Substitutions in an antibody Fv against a Trichomonas vaginalis C2 domain containing protein

Target, the C2 domain containing protein (possibly a single domain of it): MSKLQVVVMEARGVPKVDVVGWSDPYVQVKVNDGKVVETKVRKNEKNPVWDKRFQFNATSKDTLHLRLMDKDAISKDDPIGEIVIPLGSFKVGEFQCAWFPVKLYPDVKPDKTPCQIRLLIELLP

Starting Fv, numbered sequentially along each chain: VH: EVQLVESGGGLVQPGGSLRLSCAASGLTVRKNWMSWVRQAPGKGLEWVSVFDTSWGNINADSVKGRFTISRDNSKNTLYLQMNSLRAEDTAVYYCARERSFYAFDVWGQGTTVTVSS VL: DIQMTQSPSSLSASVGDRVTITCRASQSIIGLLNWYQQKPGKAPKLLIYAASKLQSGVPSRFSGSGSGTDFTLTISSLQPEDFAIYYCQETNIFTFKSTFGPGTKVDIK

Here is the predicted structure of the unmutated complex.
């Protein structure tokens, strides 16, 4: 039975969703249709750092889904974009640390810097 | 009911230009990832372009530098500007909405482009 | 870039048959593979997304499986309305470019 470790390390180029200031970003994480877990909110950050470790039961047949969100104190939180990573390209015991591009939702105005999340991903025995 | 309706196809000579339109109803173009997909007569499906909010468009290599995807959110319409047309661009062109997981779950009926002298 | 093949390119089958169609990628593509049905003169219709998830409104006789480079679409008991061309499709998660397979034609035997 494989376990998946994911560290949601940091992001860069997070778009502004408010008129004033930067977004309040956090990341939602799930495997397939499983339970959603979240990082803490980083207030007013274009380049947030979370360094949050998550662990899941998962196999190479599963899909890791991340959703970048902006916390809104008054209304529903604004989705910024998503990253969808099928686990089939990972070998058990393989450690991957890379910047993954965020596919911005179509109503999000991009920053000049591409929006990316730095992830550490390891599929364990 | 969600509907996508393509228009603007026709007969054009090599080297010519056409602009295709995709009018959306029941969905908002501003809030949905949208692509163009084409199918040459008797051939398979070929993805052409997707609108990317960061760069305006992402194109297949076969049309790079010649085609430009765009949108007009006030008219709820997606566009494909096709320049320097070639015989191999002859196809039915579909507008499609991409859902999560990069799947095309809503398609228009298509509009036919014929490039011949 | 990822190249896709499908096997077989065509097949003939009878109503009630179990039909299996394979899609192969030139390198591991991770299970973002989707399946479409297209009937003559019609737009494609999404059947399966994320390798194995059934699109809403699609009959349960359709199923998908696979990971890495090899993916399978299965029709458990072929019906008269299932005679069509079936396409697989993937999207590169780093470039957001999509690629369709060449198609598999399912004909009446």
């Amino acid at each position: 039975m494989s376990k998946l470790q994911v560290v949601v390390m940091e992001a860069r180029g997070v778009p502004k969703v408010d008129v004033v200031g930067w977004s309040d970003p956090y990341v939602q994480v799930k495997v397939n249709d499983g339970k959603v877990v979240e990082t803490k909110v980083r207030k007013n950050e274009k380049n947030p750092v979370w360094d949050k470790r998550f662990q899941f039961n998962a196999t190479s047949k599963d899909t890791l889904h991340l959703r970048l969100m902006d916390k809104d104190a008054i209304s529903k939180d604004d989705p910024i974009g998503e990253i969808v990573i099928p686990l089939g390209s990972f070998k058990v015991g393989e450690f991957q640390c890379a910047w993954f591009p965020v596919k911005l939702y179509p109503d999000v105005k991009p920053d000049k810097t591409p929006c990316q999340i730095r992830l550490l991903i390891e599929l364990l025995p | 009911e969600v509907q996508l309706v393509e228009s603007g196809g026709g007969l054009v000579q090599p080297g010519g230009s056409l602009r295709l339109s995709c009018a959306a109803s029941g969905l908002t173009v501003r809030k949905n990832w949208m692509s163009w997909v084409r199918q040459a007569p008797g051939k398979g499906l070929e993805w052409v372009s997707v609108f990317d909010t960061s760069w305006g468009n992402i194109n297949a290599d076969s049309v790079k530098g010649r085609f430009t995807i765009s949108r007009d959110n006030s008219k709820n319409t997606l566009y494909l500007q096709m320049n320097s047309l070639r015989a191999e661009d002859t196809a039915v062109y579909y507008c499609a909405r991409e859902r999560s997981f990069y799947a095309f779950d809503v398609w228009g009926q298509g509009t036919t482009v014929t490039v011949s002298s | 870039d990822i190249q896709m093949t499908q096997s077989p390119s065509s097949l003939s089958a009878s109503v009630g048959d179990r039909v299996t169609i394979t899609c192969r990628a030139s390198q591991s593509i991770i299970g973002l593979l989707n399946w479409y049905q297209q009937k003559p003169g019609k737009a494609p219709k999404l059947l399966i997304y994320a390798a194995s998830k059934l699109q809403s409104g699609v009959p349960s006789r359709f199923s998908g499986s696979g990971s890495g480079t090899d993916f399978t679409l299965t029709i458990s008991s072929l019906q008269p309305e299932d005679f069509a061309i079936y396409y697989c499709q993937e999207t590169n998660i780093f470039t957001f470019k999509s690629t369709f397979g060449p198609g598999t034609k399912v004909d009446i035997k």

All structures here are computed, and every gain, loss or lack of change in binding is a prediction, not a measurement.

1. The first mutant is VL Ile93→Met, where the isoleucine only grazes target Val84, Ile85 and Pro101. The result is a predicted loss, so the starting Fv remains the current lead. Methionine does settle against target Ile85, and the contacts leave the loss unexplained.

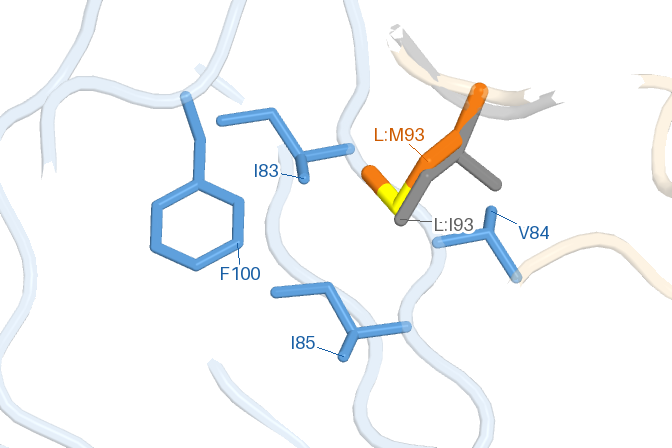
VL Ile93→Met, with the old side chain gray, the new one orange, and target Ile83, Val84, Ile85 and Phe100 blue. Dashes in these pictures mark polar contacts in a single prediction; the description keeps to bonds found in a majority of the models.

2. VH Asn32→Trp / VL Gly31→Trp enlarges two residues that brush target Pro106 and Pro86, respectively. A large loss is predicted, and neither substitution is kept. The mutant cannot be placed reliably on the target. One or both sites may lack room for tryptophan.

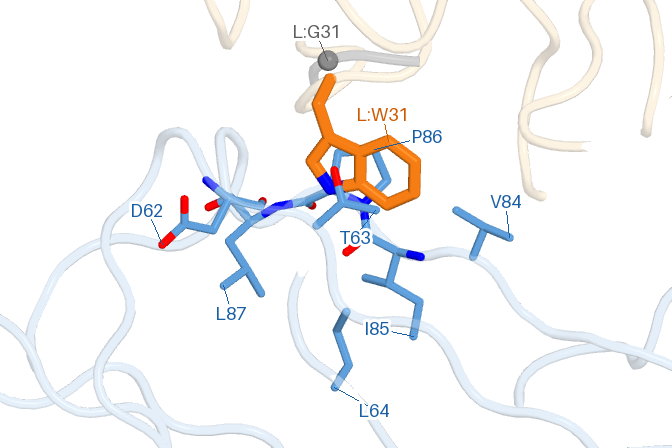
VL Gly31→Trp, overlaid on the earlier design's pose, near target Thr63, Val84 and Pro86.

3. VH Arg30→Ala shortens a CDR-H1 residue that holds target Asp107 through packing, a salt bridge and a hydrogen bond between backbones. This brings a large predicted loss, and arginine stays. No dependable complex emerges. Since alanine could still form the backbone bond, the missing charge and side-chain packing are the likelier causes.

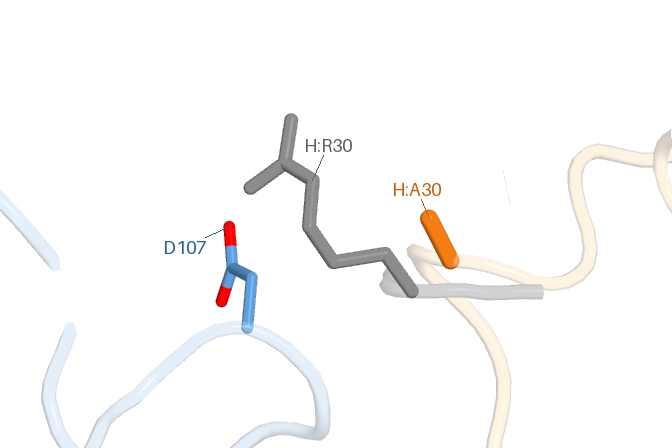
VH Arg30→Ala beside target Asp107.

4. In VH Asn32→Tyr / VH Phe101→Tyr, the asparagine lies at the edge of target Pro106 and the CDR-H3 phenylalanine rests on target Val84. The pair is dropped after a large predicted loss. Its binding mode is uncertain. As in mutant 2, a bulky ring at VH 32 is a suspect, but this mutant cannot separate the two substitutions.

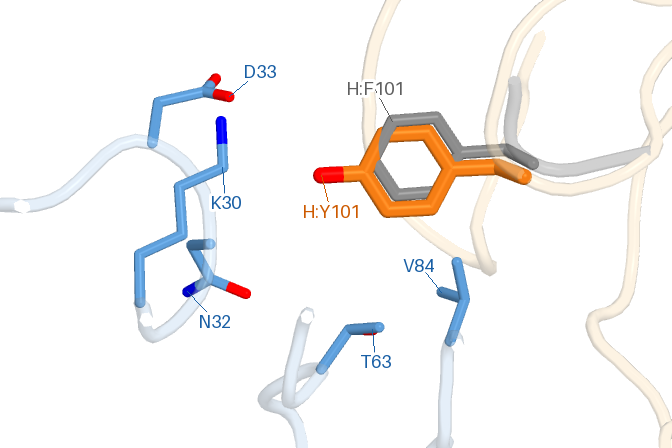
VH Phe101→Tyr with target Lys30, Asn32, Asp33, Thr63 and Val84.

5. VL Phe96→His alters a CDR-L3 ring that lies against target Pro101 and Lys103. Predicted binding is about unchanged, and the current lead keeps phenylalanine. Histidine only skims target Lys103. Elsewhere, VH Ser54 gains a hydrogen bond to the backbone of target Leu104, while VL Lys53 loses its salt bridge to target Asp33. These shifts may roughly cancel.

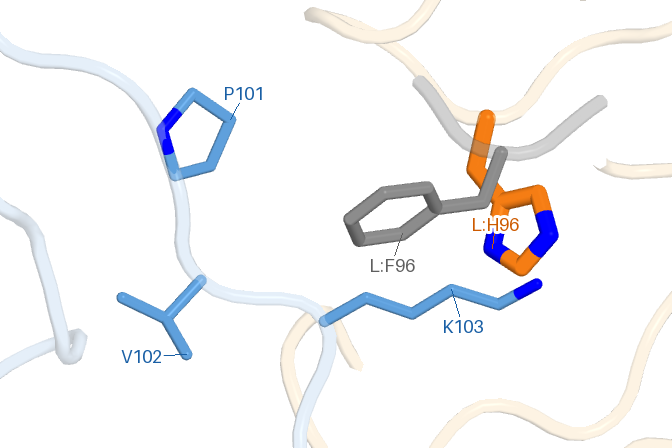
VL Phe96→His with target Pro101, Val102 and Lys103.

6. VH Val29→Pro / VL Leu32→Phe replaces a valine with no lasting target contact and a CDR-L1 leucine that covers target Val84 and Pro86. A predicted gain makes this mutant the current lead. Proline meets target Pro106 and Asp107, phenylalanine adds target Thr63 to the leucine's contacts, and VL Ile93 reaches target Pro86. VH Arg30 and VH Arg71 lose hydrogen bonds to the target backbone, the VL Lys53 salt bridge goes, and VH Lys31 approaches the like-charged target Arg67. Broader nonpolar packing probably outweighs these costs, though neither substitution can be credited alone.

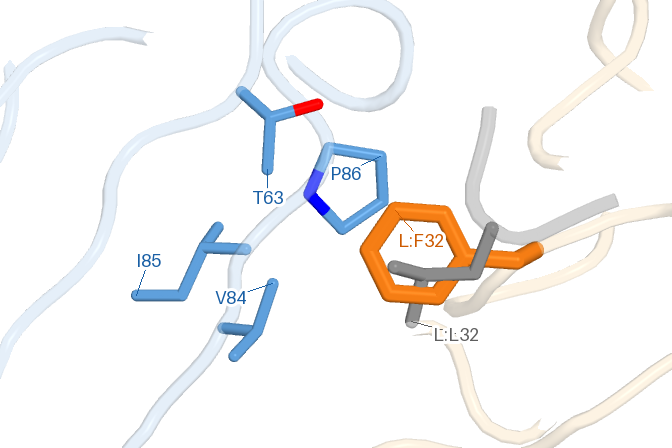
VL Leu32→Phe with target Thr63, Val84, Ile85 and Pro86.

7. VL Phe96→Leu removes a ring that now spans target Pro101, Val102 and Lys103. The predicted loss is large, so phenylalanine stays. Leucine makes no persistent contact with the target. Given that histidine is tolerated in the starting Fv, a flat ring seems to matter more here than hydrophobicity alone.

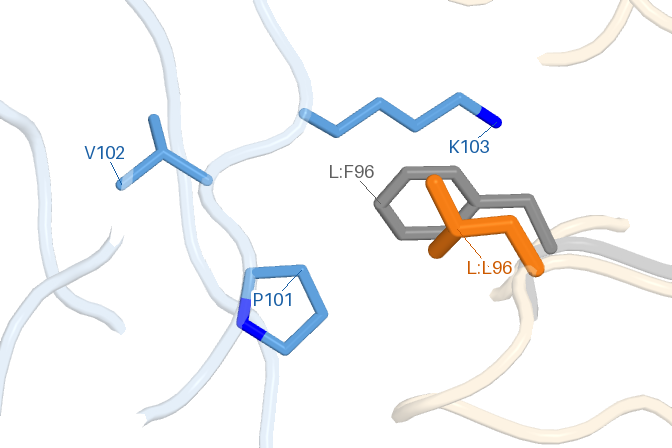
VL Phe96→Leu beside target Pro101, Val102 and Lys103.

8. Next comes VH Ser54→Thr / VL Ile93→Gly. The serine lightly touches target Leu104 and Pro110, and the isoleucine sits against target Ile85, Pro86 and Phe100. The mutant shows a large predicted loss and is set aside. Threonine hydrogen-bonds to the backbone of target Val102 and contacts target Leu104 and Pro114, and VH Phe51 closes on target Pro106. Glycine, however, only grazes target Pro101. Losing the isoleucine's packing, perhaps with a looser CDR-L3, plausibly costs more than the new contacts return.

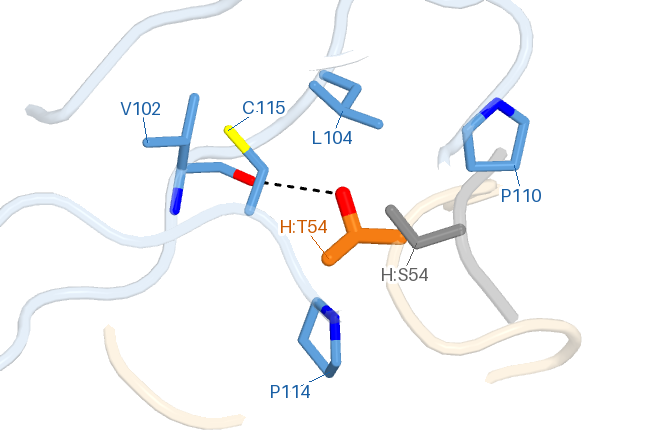
VH Ser54→Thr with target Val102, Leu104, Pro110, Pro114 and Cys115.

9. VL Gly31→Arg / VL Phe96→Arg changes the glycine bordering target Pro86 and the ring lying along target Pro101 to Lys103. With a large loss predicted, the current lead stands. The mutant has no well-defined placement. Arginine at VL 96 gives up the ring and may repel target Lys103, although crowding at VL 31 could also contribute.

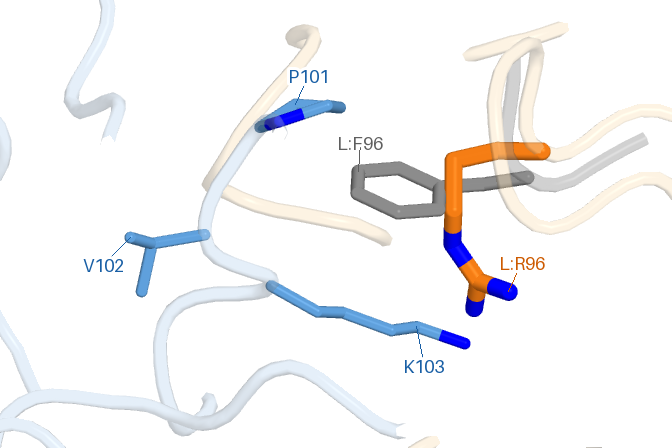
VL Phe96→Arg, overlaid on the earlier design's pose, with target Pro101, Val102 and Lys103.

10. VL Phe32→Lys exchanges the ring covering target Thr63, Val84 and Pro86 for a flexible, charged chain. It gives a large predicted loss and is discarded. No trustworthy pose is available to inspect, but this mostly nonpolar patch probably offers little to compensate for burying a charge.

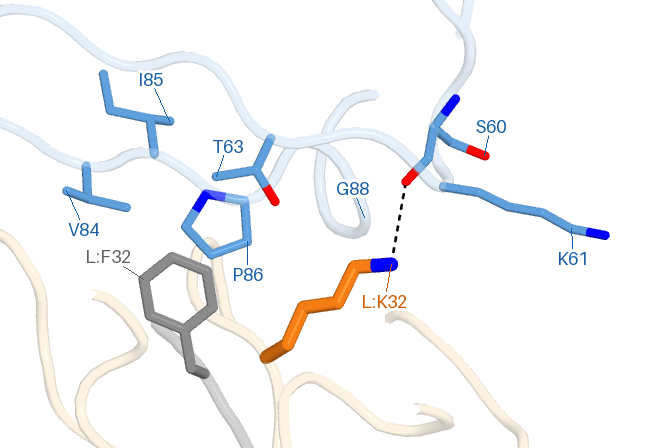
VL Phe32→Lys near target Lys61, Thr63, Val84 and Pro86.

11. VH Phe51→Arg / VL Gly31→Thr involves two residues in marginal contact with target Pro106 and Pro86, respectively. The outcome is a large predicted loss, and neither is carried forward. Arginine finds no stable partner on the target, and threonine just skirts target Pro86 and Ser89. VL Ile30 now leans on both of these, while VL Ile93 leaves target Pro86. Disturbed loop conformations are possible, but the contacts give no clear cause.

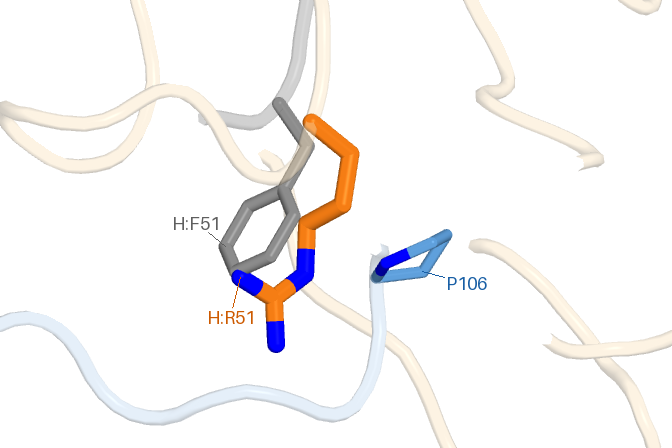
VH Phe51→Arg with target Pro106.

12. VL Phe32→Tyr adds a hydroxyl to the ring over target Thr63, Val84 and Pro86. A large predicted loss follows, and phenylalanine is retained. Tyrosine still contacts target Val84 and Pro86 and hydrogen-bonds to the Val84 backbone, but no longer packs against Thr63. VH Arg30 gains contact with target Tyr105, and VH Lys31 a salt bridge with target Glu82. These additions do not explain a loss; perhaps the hydroxyl is costly to desolvate or shifts the ring.

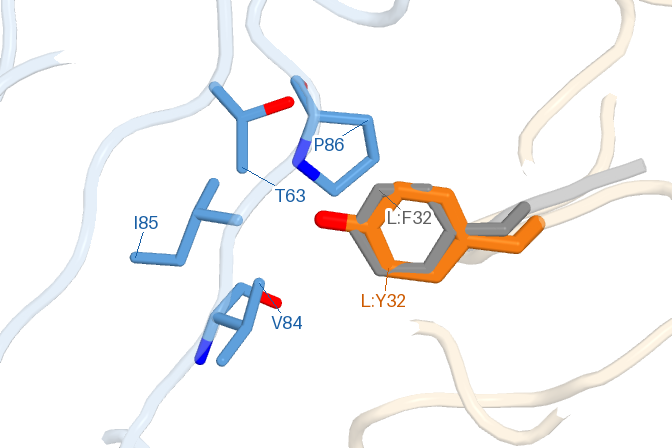
VL Phe32→Tyr beside target Thr63, Val84, Ile85 and Pro86.

13. VH Asn32→Glu puts an acid where asparagine brushes target Pro106. Predicted binding holds about level, and the substitution is not adopted. Glutamate is just as peripheral. VH Arg30 recovers its backbone hydrogen bond with target Asp107, and VH Lys31 leaves target Arg67 to pack against target Pro79 and bond to its backbone. VH 32 apparently accepts a flexible polar residue without offering much direct contact.

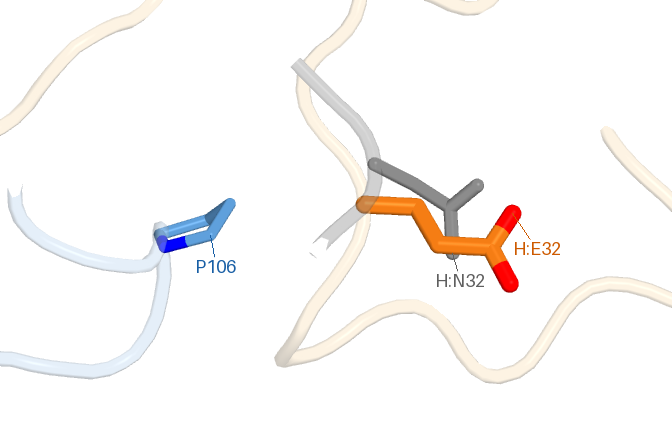
VH Asn32→Glu near target Pro106.

14. In VH Thr53→Ala / VL Ile93→Arg, the threonine rests on target Pro106 and the isoleucine on target Ile85, Pro86 and Phe100. A large predicted loss leaves the current lead in place. Alanine only skims target Leu104, while arginine keeps target Ile85 and Phe100 but gives up Pro86. Reduced CDR-H2 packing, a charge on a hydrophobic surface, or both may be responsible.

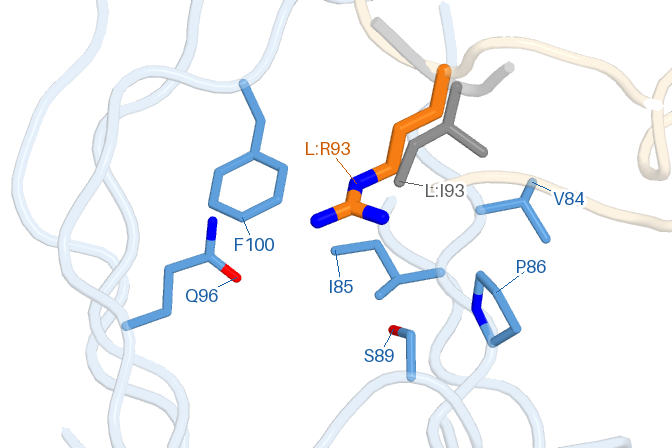
VL Ile93→Arg with target Ile85, Pro86, Gln96 and Phe100.

15. VH Phe101→Tyr now appears alone, at a ring touching target Thr63, His65 and Val84. The prediction is essentially neutral, so phenylalanine stays. Tyrosine preserves these contacts and hydrogen-bonds to target His65, while VH Ser54 and VH Trp55 pick up target Leu104 and Pro101, respectively. The new bond may merely replace one to water. This tolerance points to VH Asn32→Tyr as the problem in mutant 4, although the backgrounds differ.

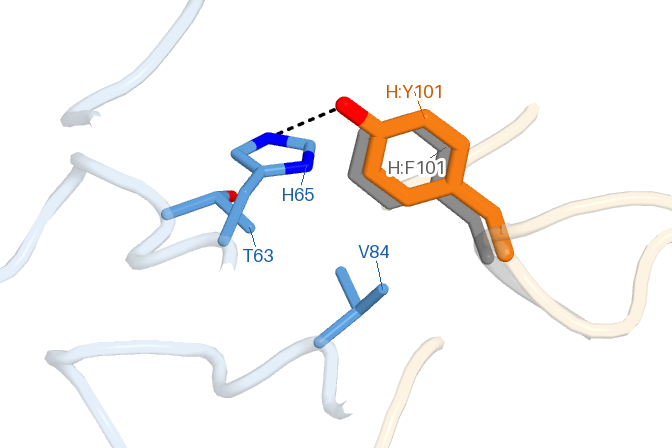
VH Phe101→Tyr beside target Thr63, His65 and Val84.

16. VH Trp55→Arg / VH Tyr102→Phe changes aromatic residues lying against target Pro114 and Lys103, respectively. The pair yields a predicted gain and becomes the current lead. Arginine makes only glancing contact with target Pro101, phenylalanine stays on target Lys103, and VH Ser54 settles onto target Leu104. Removing the tryptophan may let CDR-H2 sit closer, or the ring may suit the lysine's aliphatic stem better without a hydroxyl. The two effects are not isolated.

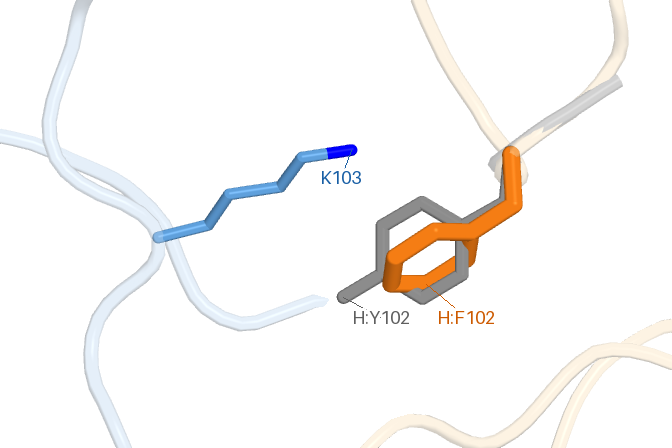
VH Tyr102→Phe with target Lys103.

17. VH Ser54→Asn lengthens the CDR-H2 residue resting on target Leu104. A gain is predicted, and the mutant takes over as the current lead. Asparagine hydrogen-bonds to the backbone of target Val102 and Cys115 and fits against target Leu104, Pro114 and Cys115. VH Thr53 gains packing and a hydrogen bond at target Leu104, VH Pro29 contacts target Asp107, and VH Lys31 moves clear of target Arg67. The amide, both donor and acceptor, likely anchors the loop by bridging two stretches of target backbone.

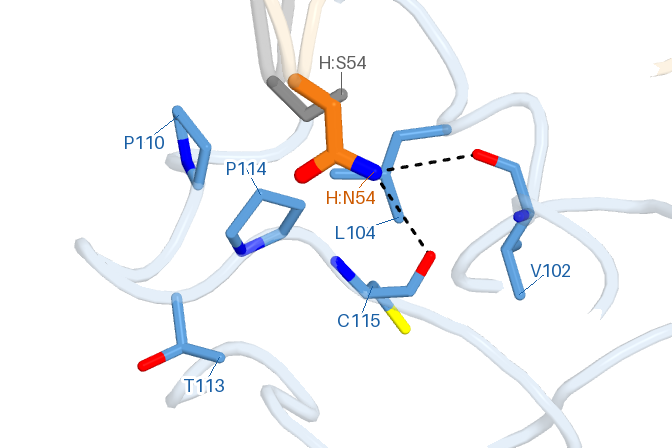
VH Ser54→Asn with target Val102, Leu104, Pro114 and Cys115.

Mutant 17 is the best design overall, with a large predicted gain over the start and a confidently modelled interface. It carries VH Val29→Pro / VH Ser54→Asn / VH Trp55→Arg / VH Tyr102→Phe / VL Leu32→Phe.

Final Fv: VH: EVQLVESGGGLVQPGGSLRLSCAASGLTPRKNWMSWVRQAPGKGLEWVSVFDTNRGNINADSVKGRFTISRDNSKNTLYLQMNSLRAEDTAVYYCARERSFFAFDVWGQGTTVTVSS VL: DIQMTQSPSSLSASVGDRVTITCRASQSIIGFLNWYQQKPGKAPKLLIYAASKLQSGVPSRFSGSGSGTDFTLTISSLQPEDFAIYYCQETNIFTFKSTFGPGTKVDIK

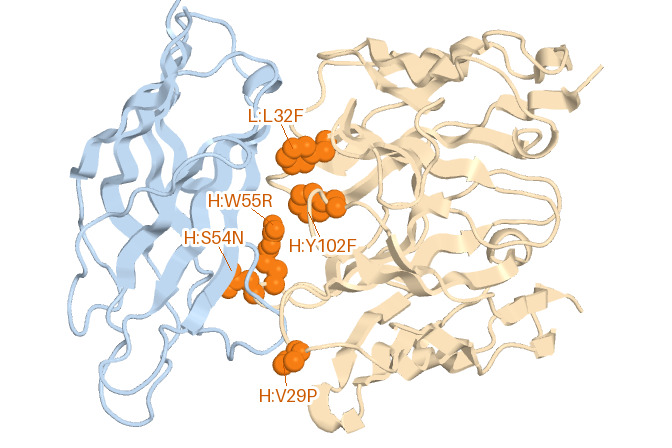
The whole final complex, with the target pale blue, the binder pale orange and the side chains that differ from the start as orange spheres.

The predictions favor a binder that covers the target surface around Val84, Ile85, Pro86, Phe100 and Pro101 with hydrophobic side chains. VL Phe32, VL Ile93, VL Phe94, VL Phe96 and VH Phe101 fill that role. Shape appears to matter as well as chemistry: VL 96 prefers a flat ring, and VL 93 does better with isoleucine than methionine. Tyrosine is tolerated at VH 101 but not at VL 32.

Along the target loop from Val102 to Cys115, they favor packing combined with hydrogen bonds to the backbone, supplied by the amide of VH Asn54 together with VH Thr53 and VH Trp33. VH Pro29 rests on target Asp107 and VH Phe102 on target Lys103. Opposite charges complete the fit, pairing VH Glu98 with target Lys103 and VH Lys31 with target Glu82, though neither pair is tested by substitution. Arginine is favored over alanine at VH 30 in the starting Fv, and ends up against target Pro79 and Tyr105.

The predictions argue against lysine or tyrosine at VL 32 and leucine at VL 96. Less certainly, because the evidence comes from paired substitutions, they also disfavor large rings at VH 32, replacing VL Gly31, glycine at VL 93, alanine at VH 53, and arginine at VH 51, VL 93 or VL 96. An added hydrogen bond does not by itself ensure a predicted gain, particularly when existing packing is given up.